Interviewer: The starting design is a 90-residue minibinder: GSAEERFEARVEAMIFPIRLHARKQRRDPTVSELKEIVDLHAAVMFQLLPDEEVRRIKEEALRLMRERYGEIEGDGSGDNSRRVRLALPD

Its target is a Niemann-Pick disease type-C2 like protein from Obtectomera: MALYSSLLFAAFLGCGLAEFNVVTTRLCREVDASACTVNEVRIDPCVNSRLCHLKKGKNAKVSFDFTPQFSTTKLKTGLFGLKNGAEIPFDALYNADACTLTSCPTEAGKTQTLDFSLHIGKKLPTGNFEFKWKLWNEDNESQMCCYRTNVRLV

This is the structural model for those sequences.
């Protein structure tokens, strides 16, 4: 009983690691990296960490750790699609209250996690696509965390 | 009303990034190009809205940009030649 349970749990842990990948990200050009570190970004499902394939019509669970060097009770977030040189905001996360998705207030130097289930709309263009995610202090927009990641919408 | 205010806010929320991009590119798109730009922006921005509501937003955004910023004729008279003056300074 216990041996079989341990083997099953080990298999689930292995499957969980394969299904919930740490993804490659890039820094945004418009931010001062000293204001915030994006420590790790995880997307489920994602098999290829350098280019997640996200199925249109399904949700993608996004979880990322960040370490702000600022304290605020007014943390905002925005998600953008980068296509053809345009930075296009998602309505679902348009100047949104990040305190519903992560702990607030932030504390300078203290790592915390933001979680969001992102719907991948069927109307999005198929193929390569880039997400940009911003978090900022509403009272001082230079205090910002920002990362980019490439995906393939299928 | 509140529904009307949300509609108008979404129209403006679409226009802003479209104009910002045109200004960064320093290029006025043709009417035909602008229709494609509006389609792409709506597809990203309004993924969870009903198709009819998205259609209304796209139509109004296109109408307002053409009216607000004006058009110029290119080498012809069709939508592939007319440009919308989105890249105006200040």
């Amino acid at each position: 009983m216990a041996l079989y349970s341990s083997l099953l749990f080990a298999a689930f842990l292995g499957c969980g690691l394969a299904e919930f990948n740490v993804v490659t990200t890039r820094l945004c050009r418009e931010v001062d990296a000293s204001a915030c570190t994006v420590n790790e970004v995880r997307i489920d499902p994602c098999v290829n960490s350098r280019l997640c394939h996200l199925k249109k019509g399904k949700n993608a669970k996004v979880s990322f750790d960040f370490t702000p060097q600022f304290s605020t009770t007014k943390l905002k977030t925005g998600l953008f699609g980068l296509k053809n040189g345009a930075e296009i905001p998602f309505d679902a996360l348009y100047n949104a209250d990040a305190c519903t998705l992560t702990s607030c207030p932030t504390e300078a130097g203290k790592t915390q996690t933001l979680d969001f289930s992102l719907h991948i709309g069927k109307k999005l263009p198929t193929g390569n696509f880039e997400f940009k995610w911003k978090l900022w202090n509403e009272d001082n927009e230079s205090q910002m965390c920002c990362y980019r990641t490439n995906v393939r919408l299928v | 009303g509140s529904a009307e205010e949300r509609f108008e806010a979404r129209v403006e929320a679409m226009i802003f990034p479209i104009r910002l991009h045109a200004r960064k590119q320093r290029r006025d798109p043709t009417v035909s190009e602008l229709k494609e730009i509006v389609d792409l922006h709506a597809a990203v921005m309004f993924q969870l809205l009903p198709d009819e509501e998205v259609r209304r937003i796209k139509e109004e955004a296109l109408r307002l940009m053409r009216e607000r910023y004006g058009e110029i004729e290119g080498d012809g008279s069709g939508d592939n030649s007319r440009r919308v003056r989105l890249a105006l300074p200040d």

How does the binder sit?

Designer: All structures and effects here come from computational prediction, and real binding may differ. The binder's second helix lays L40, V44 and M45 across a largely nonpolar target patch that includes I88, P89, F90 and L124. In the first helix, R10 forms a salt bridge with target D91. The loop after the second helix reaches target H119 and G121, and D51 in the third helix pairs with target K123.

Interviewer: That design is our template until a mutant betters it. What does R10E do to the pairing with target D91?

Designer: Predicted binding is reduced. The glutamate finds no steady partner, although binder A43 gains contact with target L124. The likely cost is trading a salt bridge for a negative charge near an aspartate.

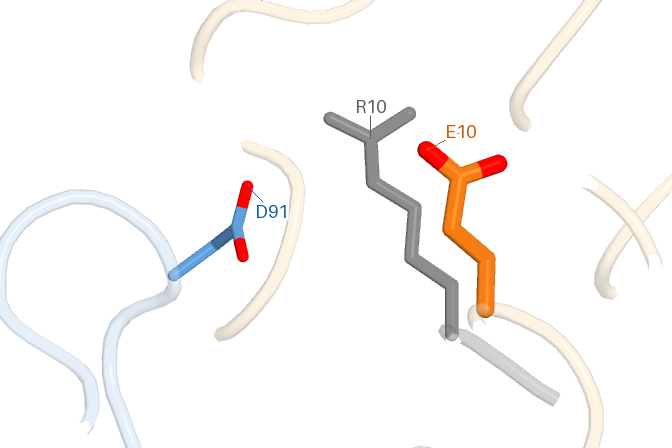
R10E beside target D91, with the old side chain gray, the new one orange and the target in blue. These views use one predicted model apiece and draw its polar contacts as dashes; the text counts only contacts that most of the models share.

Interviewer: A43, in the second helix, rests against target K123. What about A43S?

Designer: This is predicted to boost binding, and the mutant becomes the template. Serine only brushes target K123, L124 and P125, so the contacts don't explain the gain. A small polar group may suit this spot beside a lysine.

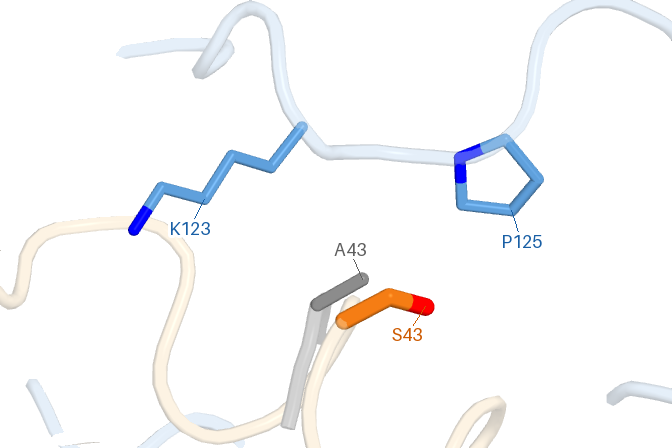
A43S with target K123 and P125.

Interviewer: Loop residue Q47 lies against target F90 and L124 and hydrogen bonds to the backbone of H119 and G121. How does Q47G fare?

Designer: Predicted binding is greatly reduced. Glycine keeps none of those contacts and just grazes target K123. Removing the side chain probably leaves the nonpolar surface uncovered and loosens the loop.

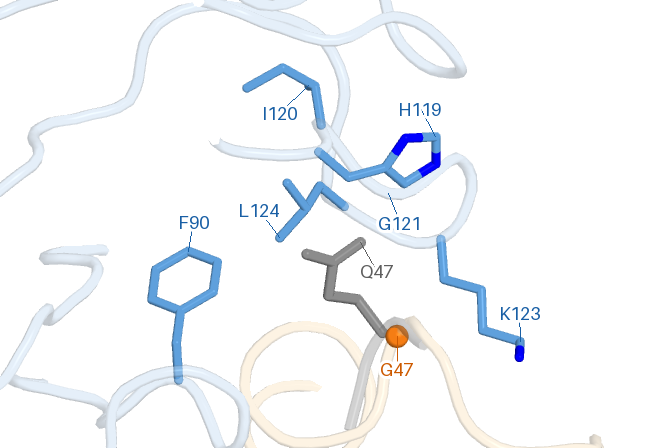
Q47G among target F90, H119, G121, K123 and L124.

Interviewer: S43Y puts an aromatic ring where serine skims target K123, L124 and P125. What follows?

Designer: It is predicted to diminish binding. Tyrosine leans on target K123, while neighboring contacts shift and binder Q47 loses its hydrogen bond to target H119. The ring may be too bulky to fit without moving its surroundings, and serine stays.

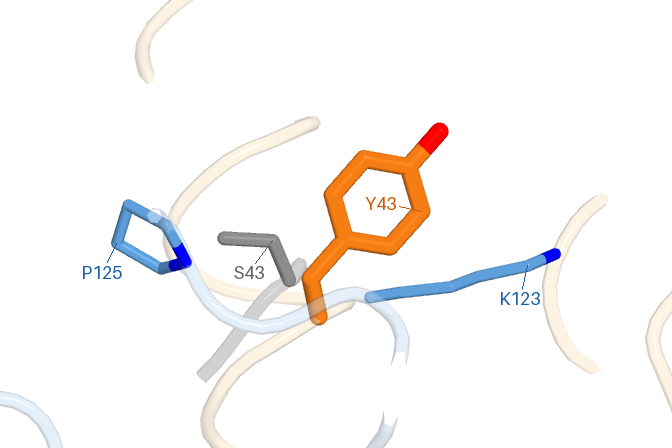
S43Y next to target K123 and P125.

Interviewer: And Q47M, replacing the glutamine that touches target F90 and L124 and bonds to the nearby backbone?

Designer: Predicted binding is reduced. Methionine covers target F90, G121 and L124, but the hydrogen bonds are gone. Its nonpolar contacts apparently fall short of replacing what glutamine supplies in this template.

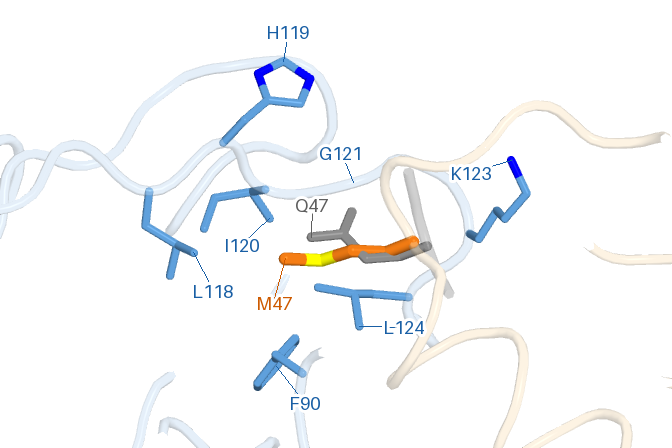
Q47M with target F90, H119, G121 and L124.

Interviewer: Q47I offers the same target patch a branched side chain. What happens?

Designer: There is a large drop in predicted binding. The binder cannot be placed on the target with any certainty, so there are no reliable contacts to explain the drop.

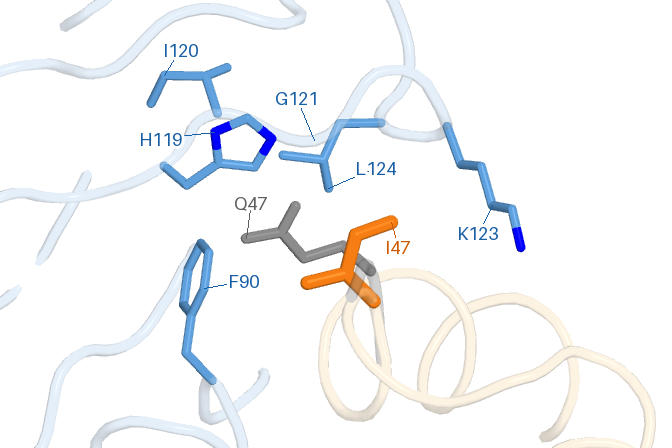
Q47I shown with target F90, H119, G121 and L124.

Interviewer: In this template, M45 on the second helix touches target P89, D91 and Y94, and its backbone hydrogen bonds to that of D91. What does M45N do?

Designer: It is predicted to diminish binding sharply. Asparagine stays against target D91 and hydrogen bonds to the backbone of P89 and D91. However, the first helix loses the R10 salt bridge, along with the contacts of A13 with target Y94 and P17 with target P89. Methionine's nonpolar length may help seat both helices.

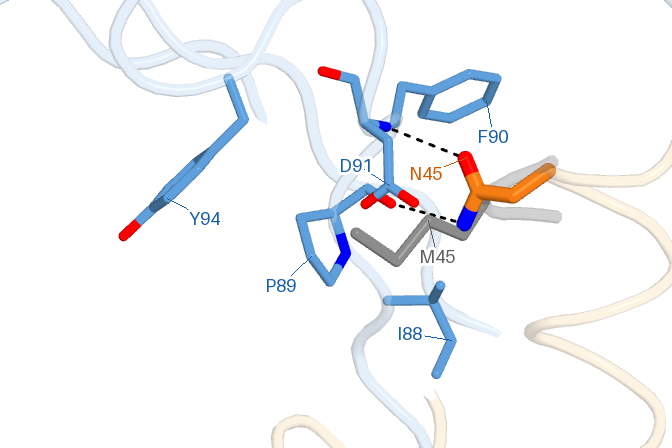
M45N among target I88, P89, F90, D91 and Y94.

Interviewer: P17 sits in the first helix, against target P89. How about P17F?

Designer: Predicted binding is improved, making A43S+P17F the template. Phenylalanine keeps target P89 and also reaches F80 and Y94, while the side chain of binder M45 trades target D91 and Y94 for I88. The ring probably fills an aromatic patch beyond proline's reach. Removing a proline may also steady the helix.

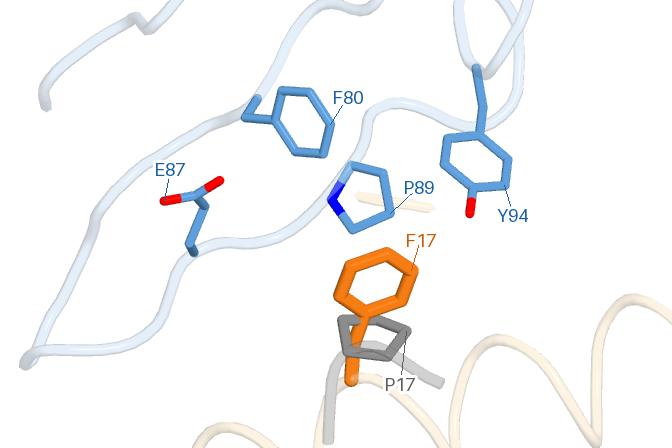
P17F with target F80, E87, P89 and Y94.

Interviewer: One turn along, H21 contacts target G85 and A86 and hydrogen bonds to the G85 backbone. What comes of H21Y?

Designer: Predicted binding is essentially unchanged, so the template keeps histidine. Tyrosine lies against the same residues without the hydrogen bond, suggesting that either ring can cover this stretch.

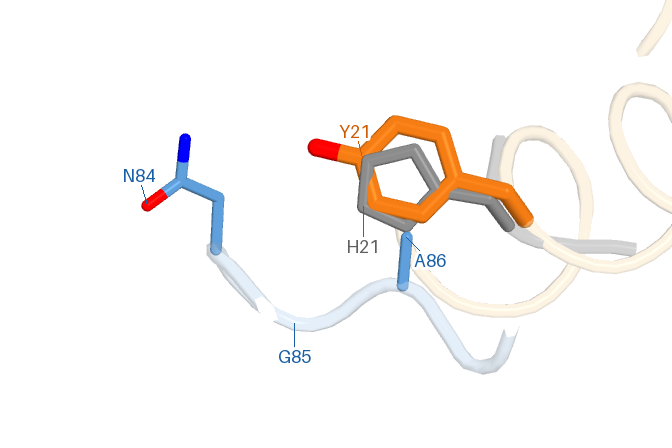
H21Y beside target N84, G85 and A86.

Interviewer: F46, at the end of the second helix, rests on target D91. What is the effect of F46V?

Designer: Predicted binding falls steeply. Valine hardly reaches D91, and other contacts vanish: binder L40 with target N84, M45 with target I88, and Q47 with target F90. The large ring may brace this part of the binder, which would make it more important than its direct contact suggests.

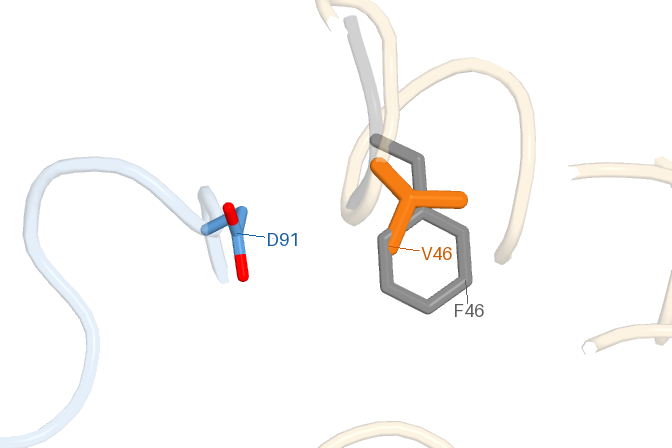
F46V next to target D91.

Interviewer: V44, on the same helix, nestles among target I88, F90, L124 and F129. And V44I?

Designer: It leaves predicted binding about where it was. Isoleucine keeps those neighbors and adds target P125. The hydrophobic pocket seems to accept the extra carbon without rewarding it, and valine stays.

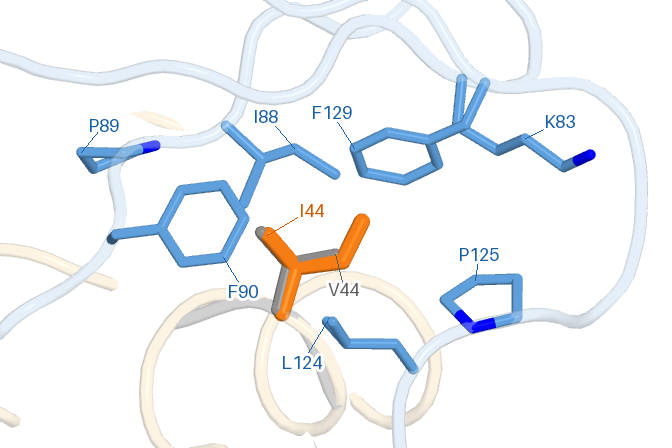
V44I among target I88, F90, L124, P125 and F129.

Interviewer: A turn earlier, L40 lies across target K83, N84, I88 and P125. What does L40E bring?

Designer: Predicted binding is reduced. Glutamate hydrogen bonds to target N84 but gives up leucine's packing and forms no salt bridge with K83. A charged group is probably a poor cover for I88 and P125.

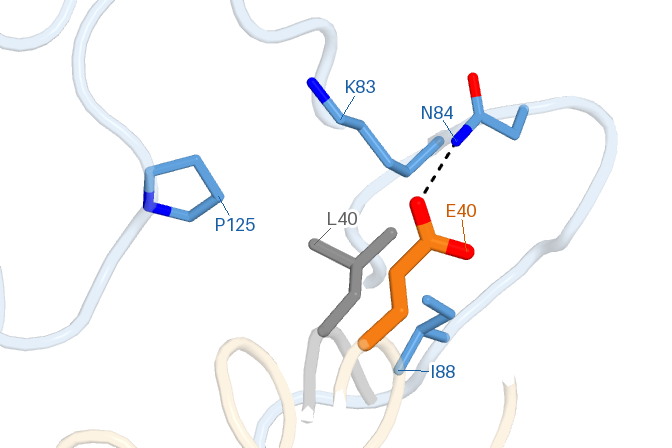
L40E with target K83, N84, I88 and P125.

Interviewer: P50, in the binder's loop, has only glancing contact with target K123. What about P50E?

Designer: Predicted binding holds steady, and proline is kept. Glutamate's contact with K123 is just as faint. Placing an opposite charge nearby is apparently not enough to make a salt bridge.

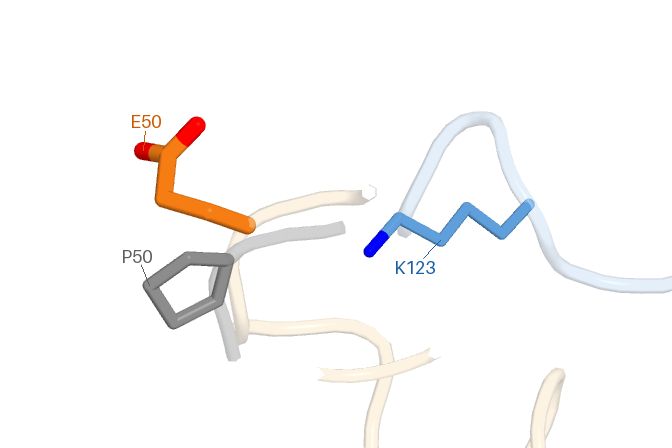
P50E near target K123.

Interviewer: Binder Q47 still meets target F90 and L124 and the backbone of H119 and G121. How does Q47V compare?

Designer: Predicted binding is about the same, so glutamine remains. Valine contacts target F90, G121 and L124 without the hydrogen bonds, and binder F17 loses target F80. Those bonds therefore seem dispensable here. The contacts don't explain why valine is tolerated when methionine and isoleucine are not, though the comparison is imperfect because this template carries F17.

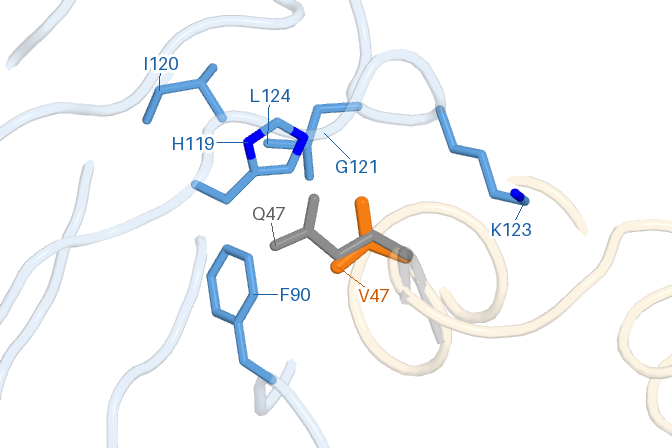
Q47V among target F90, H119, G121 and L124.

Interviewer: With F17 present, binder M45 touches target I88 and P89 and keeps its backbone bond to D91. What does M45N do in this setting?

Designer: Again, predicted binding is greatly reduced. Asparagine bonds to the backbone of target P89 and D91, while binder R10 loses its salt bridge and F17 loses target F80. Binder K24 also comes near the like charge of target K134. In both templates, the short polar residue seems to unsettle the first helix.

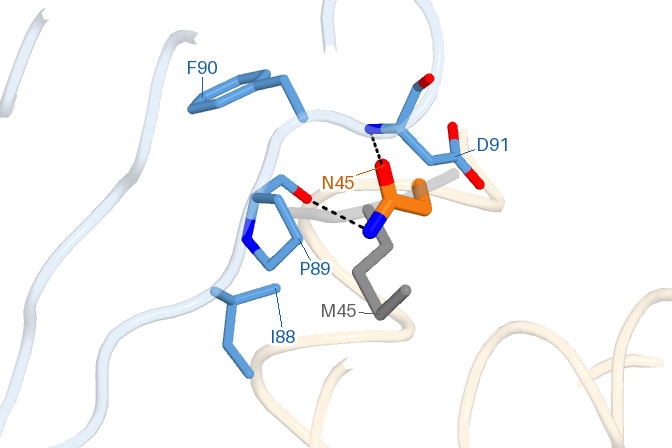
M45N with target I88, P89, F90 and D91.

Interviewer: Loop residue L48 leans on target H119. What happens with L48V?

Designer: There is no appreciable change in predicted binding, and leucine stays. The shorter valine scarcely reaches H119, which suggests that this contact contributes little.

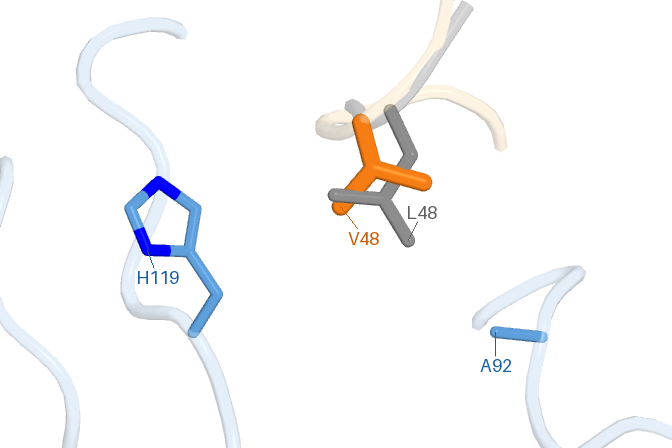
L48V beside target A92 and H119.

Interviewer: Its neighbor L49 hydrogen bonds through its backbone to target K123. How does L49Y fare?

Designer: Predicted binding is effectively unchanged, so the mutation is not carried forward. Tyrosine retains the backbone bond and adds a hydrogen bond to target D91. That bond may do little more than replace one with water.

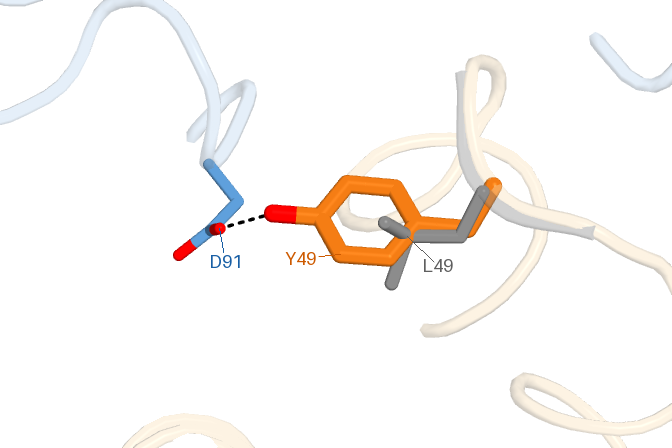
L49Y with target D91.

Interviewer: Which design ranks highest overall?

Designer: It is A43S+P17F, with a confidently modelled interface and predicted binding far better than the start's: GSAEERFEARVEAMIFFIRLHARKQRRDPTVSELKEIVDLHASVMFQLLPDEEVRRIKEEALRLMRERYGEIEGDGSGDNSRRVRLALPD

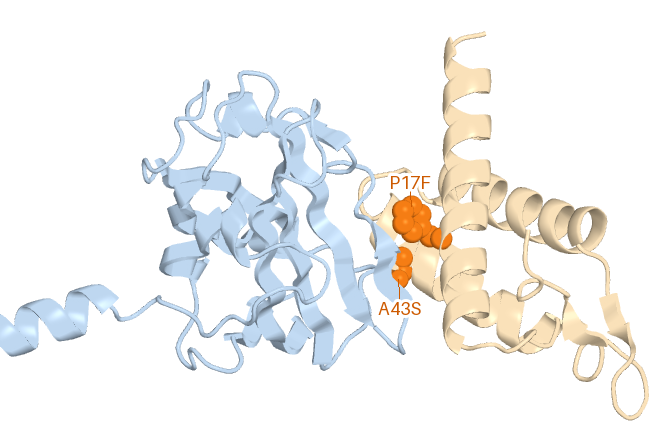
The whole final complex, with the target pale blue, the binder pale orange and the side chains changed by A43S+P17F as orange spheres.

Interviewer: What does this target want from a binder?

Designer: The predictions favor a nonpolar face on the second helix, covering target I88, P89, F90, L124, P125 and F129. That means leucine at binder position 40, valine or isoleucine at 44 and methionine at 45, backed by phenylalanine at 46. They also favor phenylalanine at 17, reaching target F80 and Y94, and serine over alanine or tyrosine at 43.

Around that face, arginine at 10 complements target D91. Glutamine at 47 combines packing with hydrogen bonds to the target backbone, although valine does about as well alongside F17. Positions 21, 48, 49 and 50 each tolerate the substitution tried, without benefit.

The predictions argue against negative charge at 10 or 40, a bulky ring at 43, a short polar side chain at 45, shrinking 46 to valine, and glycine, isoleucine or methionine at 47. At both 40 and 45, keeping the nonpolar packing is favored over exchanging it for new hydrogen bonds.